Swapping side chains on a minibinder for a Bacillota Impact protein

The target was the Impact N-terminal domain-containing protein from Bacillota.

Target sequence: MAVPCITSVYGHAETECTIKKSRFIVTLQEITDEKEAGRFIERLRKQYWDASHNCYAYQIGSTGMVQKYSDAGEPAGTAGRPMLETLKKKGITNTIVIVTRYFGGIKLGAGGLIRAYSHVVSLGLDAADIADYTPYDIVTVRSTYASVSLLERIALDYHIIIAGRDFSDTVLFTLHIPQSQTVTIKTILADATNGSAQYELLGMKTIPILRPKTQSDS

Starting minibinder sequence: DLTASVKRGDIDVRVREDKSGRLVITVDVDDLDEFDEAFKAIQKAMRKARRRRGRFRSRREFIKEFAEELAKEFEKGGSSFEFPLPFSD

Co-folded model of the target and the binder:
């Protein structure tokens, strides 16, 4: 069973680009709903009240069910739309991007604006922390001390997070197991302990996993 | 604060960190083809610098690696590079 993964900017990021003397300030912010987006837009408009344009785009939800943009006085379709398309192309959701432009006296033309807004958002995303929000089961496993080394090796081998250990007459492990692996790991642990380990599902949480920096994005 | 400057022909790219901690990239080009070329090089350099993120815990360390990768991308064109390293370590 798979739960949709959300890929988002993690937290907040800022990048500035100057292109043909125009300043583009790219601000990226993780959001969860349109109310948050609105508050962020208002804050940036006040901060950059003297800017030529404060364009924005955002999408929310695993399928991008909420999408909005504003060209903010740029020619129609030259700013907010390219910004939104860039978020969509990169698979980024639960994120607002605001590009604040200070006009530098050299016109870019409609094609140049589309390229500039797409490029600066893409650069901002490349510089930002990106997280995949993955659903995890929170599981406790009570076992004997004799099984501790084995359980720790299994957790290491399967990249299972051991969130806690509680030592008494038995050992209580608190594990965060990706939901896609929960059944497999339960079976492995039961086999390894000859069925003596006591398993309890406490709940589920969505944990951000920062994207590895060892791959080329395109 | 100037962190790096790289040039190839009419393409001039400068990278710095401003007082508020922003990564600032200045792209000075003559036309749209150079614009696209510069951004492709910048994106590639940034992706390479991002690959080393587990080793960098500060923005300054990331910017330094990005500037070094950008200089490498511009070397493929055979141009001379000005590569000041204003980072204080």

The structures and binding effects described here were all predicted by computation, and none was measured.

Round 1 swapped the binder's Met46 to Gly, and predicted binding was reduced. From the binder's first helix, methionine had rested against the target's Leu123, Asp126 and Ala127, whereas glycine held no lasting contact. Removing the side chain probably left that patch uncovered, and glycine may also have loosened the helix. The starting design remained the incumbent, the best so far and the base for the next swap.

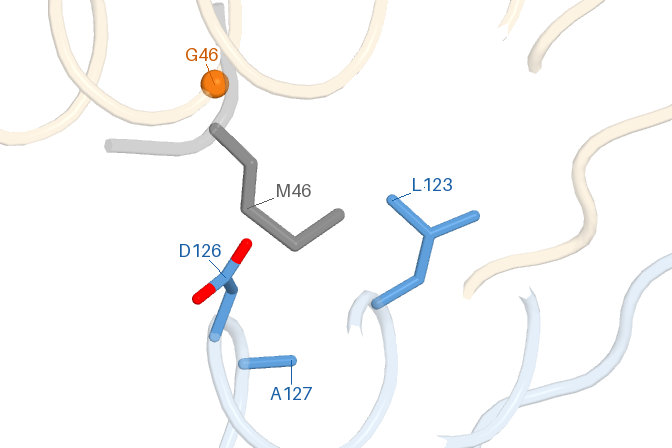
Binder Met46 to Gly beside target Leu123, Asp126 and Ala127, with the old side chain in gray, the new one in orange and target residues in blue. Throughout, dashed lines are the polar contacts of just the one model drawn; the text counts only contacts that most of the models share.

Round 2 combined Val29 to Phe with Met46 to Leu, giving a far better predicted binder. In a binder loop, valine had only grazed the target's Lys20. Phenylalanine lay against both Ile19 and Lys20, with a backbone hydrogen bond to the latter. Leucine kept methionine's partners, and the binder's Phe39 gained contact with target Cys17. The added loop packing is a tempting explanation, although neither swap was tested alone. Both were carried forward.

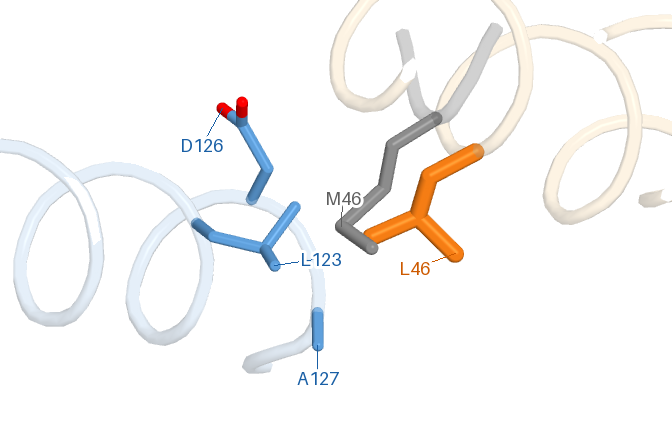
Binder Met46 to Leu, with target Leu123, Asp126 and Ala127.

In round 3, Leu23 to Ile and Leu32 to Val greatly reduced predicted binding. Position 23, in the binder's third strand, lost its backbone hydrogen bonding with target Glu16. In the first helix, the shorter valine only skimmed target Arg115, where leucine had packed. Both new side chains branch close to the backbone, so shape may have mattered more than being hydrophobic. The incumbent stayed.

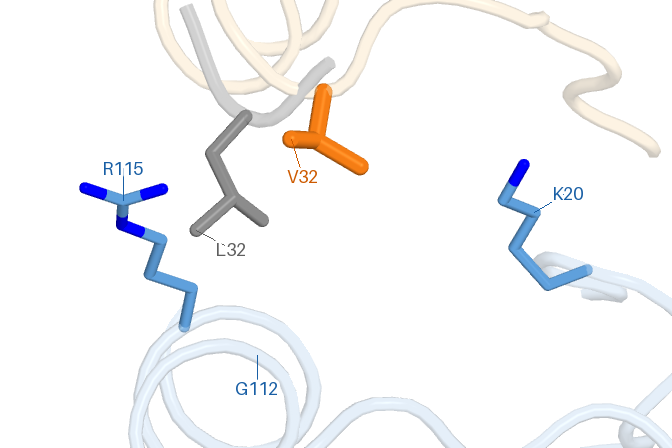
Binder Leu32 to Val near target Lys20, Gly112 and Arg115.

Round 4 changed Ile25 to Tyr and produced a poorer predicted binder. This strand position kept its backbone pairing with target Glu16 and Thr18, and the ring added contact with Thr15 and Cys17. However, binder Ile42 came off target Leu123, and binder Arg22 lost its hydrogen bond to target Tyr48. The bulkier residue may have displaced its neighbours, and it was dropped.

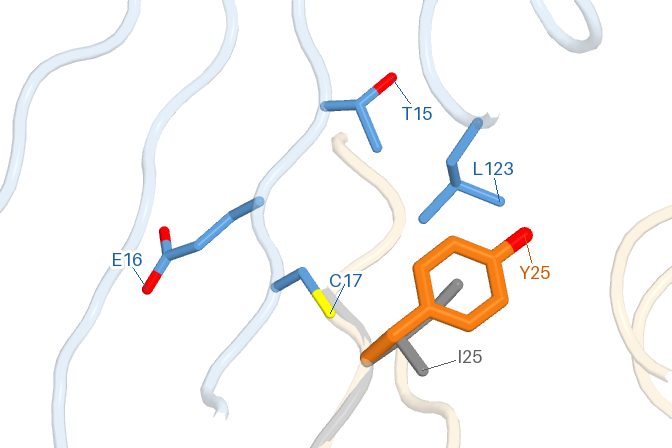
Binder Ile25 to Tyr among target Thr15, Glu16, Cys17 and Leu123.

Round 5, Asp30 to Leu, left predicted binding essentially unchanged. Either residue at this loop position merely brushed target Lys20, which suggests that its chemistry mattered little to the interface. The incumbent kept Asp30.

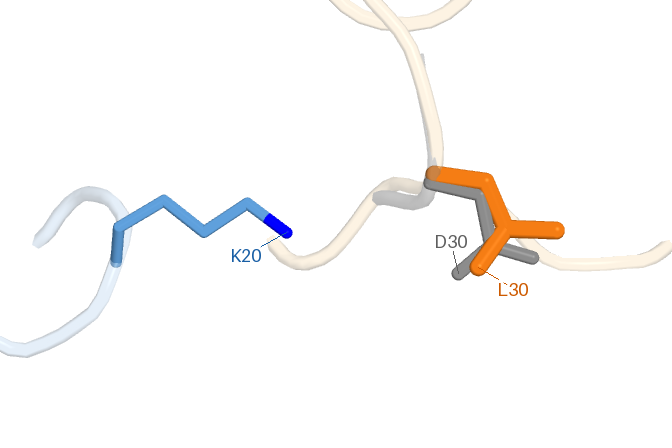
Binder Asp30 to Leu next to target Lys20.

Round 6 paired Asp36 to Lys with Arg50 to Tyr, and the result was a far poorer predicted binder. In the incumbent's first helix, Asp36 formed a salt bridge with target Arg115 and a hydrogen bond with His119. Binder Arg50 bonded to the target backbone from Asp126 to Ala128 and paired with Asp129. The variant could not be placed reliably on the target, so its contacts are unknown. A lysine facing Arg115 would plausibly be repelled, but the two effects could not be separated. Neither swap was kept.

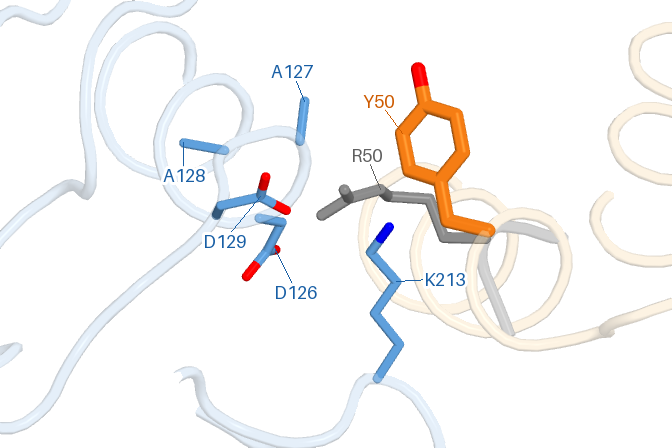
Binder Arg50 to Tyr, overlaid on the earlier design's pose, with target Asp126, Ala127, Ala128, Asp129 and Lys213.

With Leu32 to Arg and Leu46 to Asn in round 7, predicted binding was sharply reduced. The binder adopted a different pose, in which its Arg32 met target Glu152 and Leu156 and its Asn46 touched target Tyr145. Making both helix leucines polar probably undermined the original packing around the target's Arg115 and Leu123. The incumbent stood.

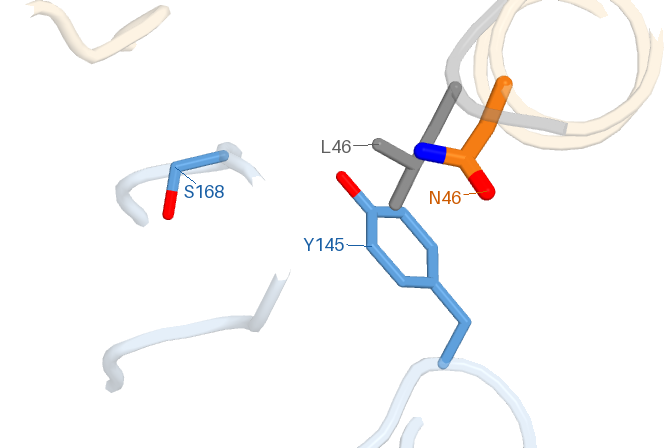
Binder Leu46 to Asn, with the old binder overlaid on the new pose, near target Tyr145 and Ser168.

Round 8 swapped Gln43 to Arg, and predicted binding improved. In the first helix, glutamine had hydrogen-bonded to target Ser122 and Asp126. Arginine lay along Ser122 and Leu123 and formed a salt bridge with Asp126. Its long stem and charged tip apparently outweighed the cost of approaching the target's positive Lys90. This design became the incumbent.

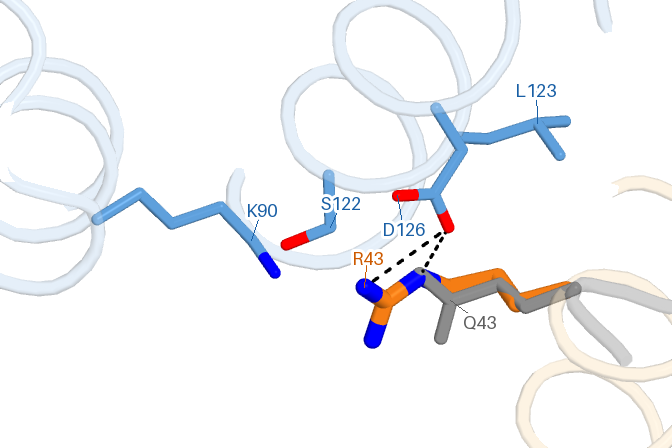
Binder Gln43 to Arg, with target Lys90, Ser122, Leu123 and Asp126.

Round 9 brought Phe35 to Met and Arg53 to Leu, which together made a better predicted binder. Methionine occupied the ring's site against target Ile19, Arg115, Ala116 and His119, while loop position 53 had no stable target contact before or after. Nearby, binder Leu32 reached target Gly112 and binder Asp33 paired with target Arg115, although the binder's Phe39 and Leu46 left target Leu123. Flexible methionine may have let the helix settle differently, but the credit belongs to the pair. Both swaps were kept.

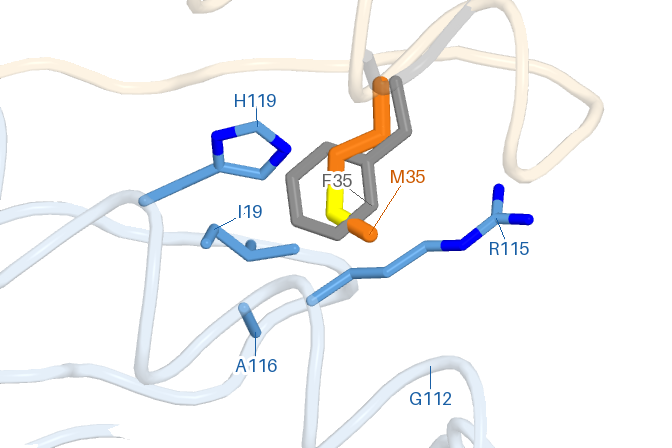
Binder Phe35 to Met among target Ile19, Gly112, Arg115, Ala116 and His119.

After Asp30 to Tyr and Arg50 to Leu in round 10, predicted binding was about the same. Tyrosine hardly reached target Lys20. Leucine retained contact with target Lys213 but gave up arginine's bonds to the target backbone and Asp129. Binder Leu46 regained target Leu123, which perhaps offset the loss. The incumbent was retained.

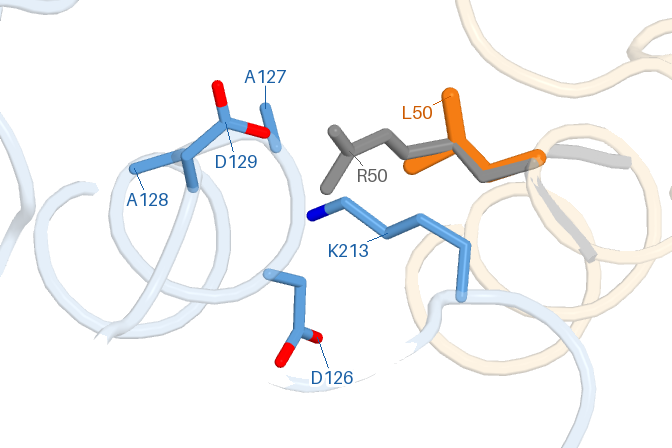
Binder Arg50 to Leu beside target Asp126 through Asp129 and Lys213.

Round 11 tried Arg55 to Lys, with no real change in predicted binding. This binder loop residue lost its salt bridge to target Asp129, suggesting that the bridge contributed little, perhaps because binder Arg50 also paired with that aspartate. Arg55 stayed.

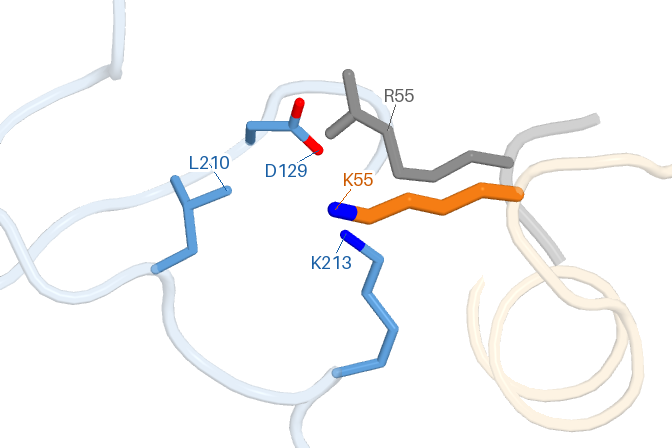
Binder Arg55 to Lys, with target Asp129, Leu210 and Lys213.

Round 12 joined Thr26 to Glu with Leu32 to Asp and yielded a poorer predicted binder. Strand position 26 still leaned on target Thr18. Asp32 made a salt bridge with target Arg115 but lost leucine's contact with Gly112, and binder Asp33 lost its own bridge to Arg115. The new acid may simply have competed for an arginine that already had partners. Both swaps were discarded.

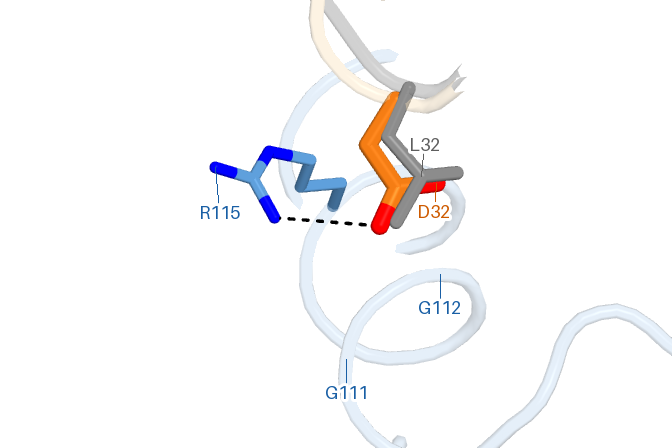
Binder Leu32 to Asp near target Gly111, Gly112 and Arg115.

In round 13, Phe39 to Lys made a far poorer predicted binder. From the middle of the first helix, phenylalanine had spanned Cys17 and Ile19 on a target strand and His119 and Val120 on a target helix. No dependable pose emerged for the variant. Burying a charge in this largely nonpolar groove was probably too costly, and the incumbent kept Phe39.

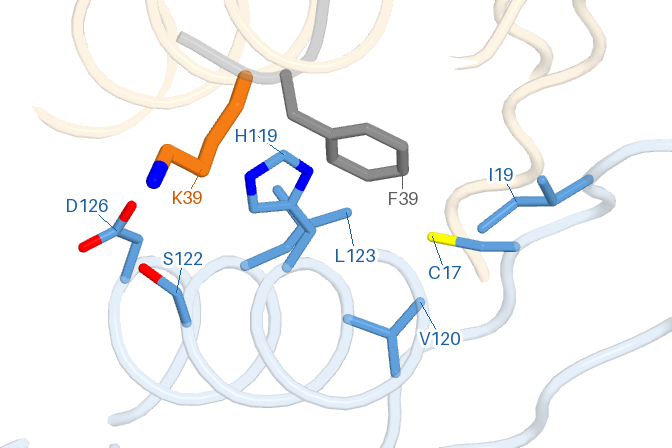
Binder Phe39 to Lys, with target residues including Cys17, Ile19, His119 and Val120.

Round 14 tested Leu23 to Tyr with Arg50 to Leu, and predicted binding was reduced. Tyr23 lost the backbone pairing with target Glu16, while Leu50 again held only target Lys213. Since Leu50 had been tolerated in round 10, the strand swap is the likelier cause. Neither was adopted.

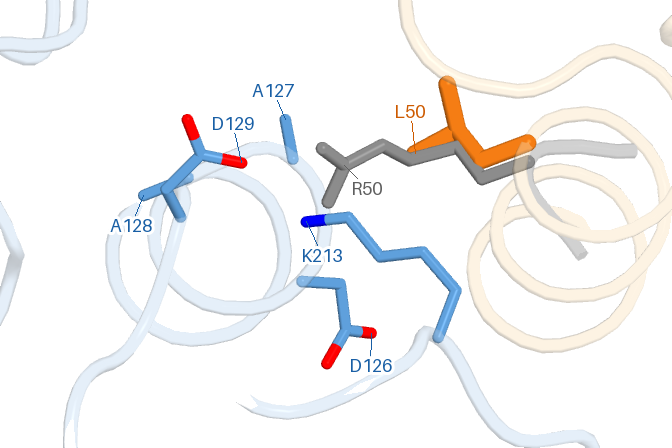
Binder Arg50 to Leu, shown with target Asp126, Ala127, Ala128, Asp129 and Lys213.

Round 15 swapped Arg50 to Val and Arg55 to Val, giving a poorer predicted binder. Val50 touched target Lys213, Val55 found no lasting partner, and neither could pair with target Asp129. Each arginine had been replaceable while the other remained, so they may have covered for each other. Valine's poor fit in helices is another possibility. The incumbent held.

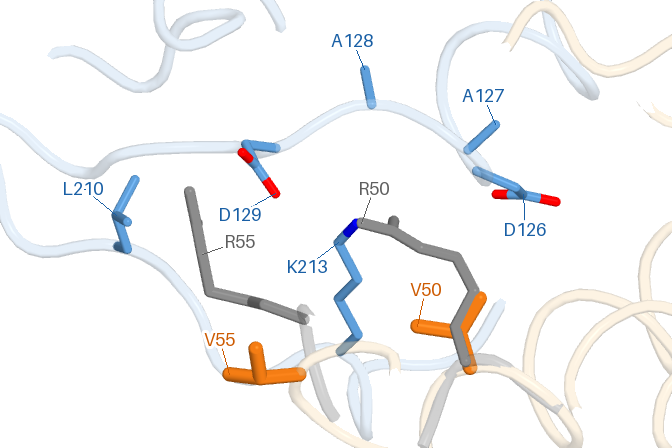
Binder Arg50 to Val and Arg55 to Val, with target Asp126 through Asp129, Leu210 and Lys213.

In round 16, Phe29 to Tyr and Asp36 to Glu reduced predicted binding. Both residues kept their partners, so their own contacts do not explain the result. Between them, binder Leu32 slipped off target Gly112 and binder Asp33 lost its bridge to target Arg115, hinting that the larger side chains nudged the start of the helix. The swaps were not kept.

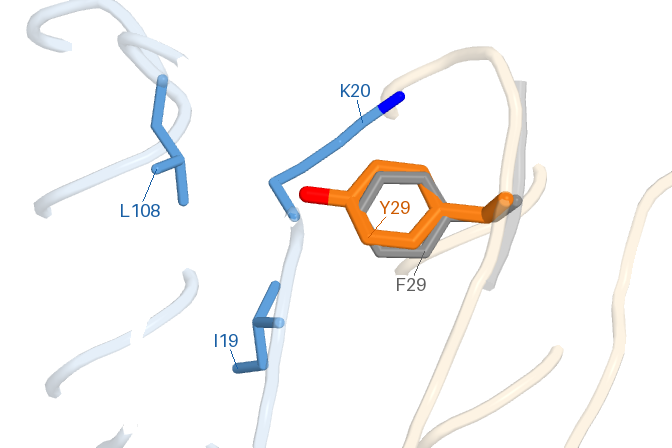
Binder Phe29 to Tyr beside target Ile19, Lys20 and Leu108.

The best design overall was the incumbent from round 9, carrying Val29 to Phe, Phe35 to Met, Gln43 to Arg, Met46 to Leu and Arg53 to Leu. It was a far better predicted binder than the start, with a confidently modelled interface.

Final sequence: DLTASVKRGDIDVRVREDKSGRLVITVDFDDLDEMDEAFKAIRKALRKARRRLGRFRSRREFIKEFAEELAKEFEKGGSSFEFPLPFSD

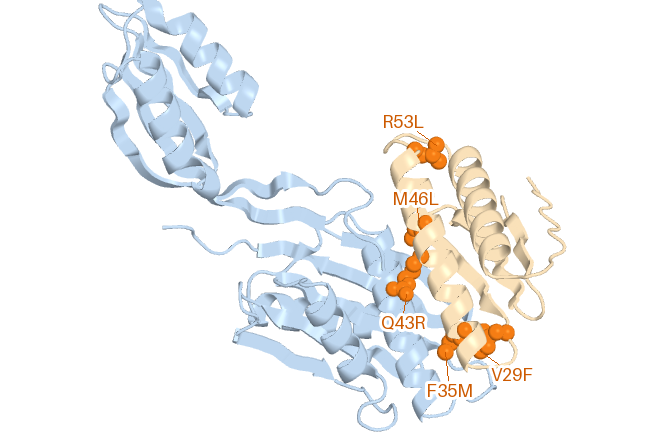
The whole final complex, with the target in pale blue, the binder in pale orange and side chains that differ from the start as orange spheres.

Against this target, the predictions favored a binder strand, positions 23 to 27, whose backbone pairs with target Glu16 and Thr18, with Leu23 and Ile25 left in place. They also favored Phe29 in the following loop and a nonpolar helix face of Leu32, Met35, Phe39 and Leu46, running from target Gly112 to Ala127. Complementary charges bordered that face: binder Asp33 and Asp36 by target Arg115, binder Arg43 and Arg47 near target Asp126 (Arg47 held that salt bridge in the final model), and an arginine at binder position 50 or 55 for target Asp129. Binder position 30 was permissive.

The predictions disfavored lysine at binder position 39, glycine at 46 and tyrosine at 25. Paired swaps argued more tentatively against disturbing Leu23, shrinking or charging Leu32, making position 46 polar, reversing the charge at 36, enlarging 29 and 36 together, or leaving the target's Asp129 without a positive partner.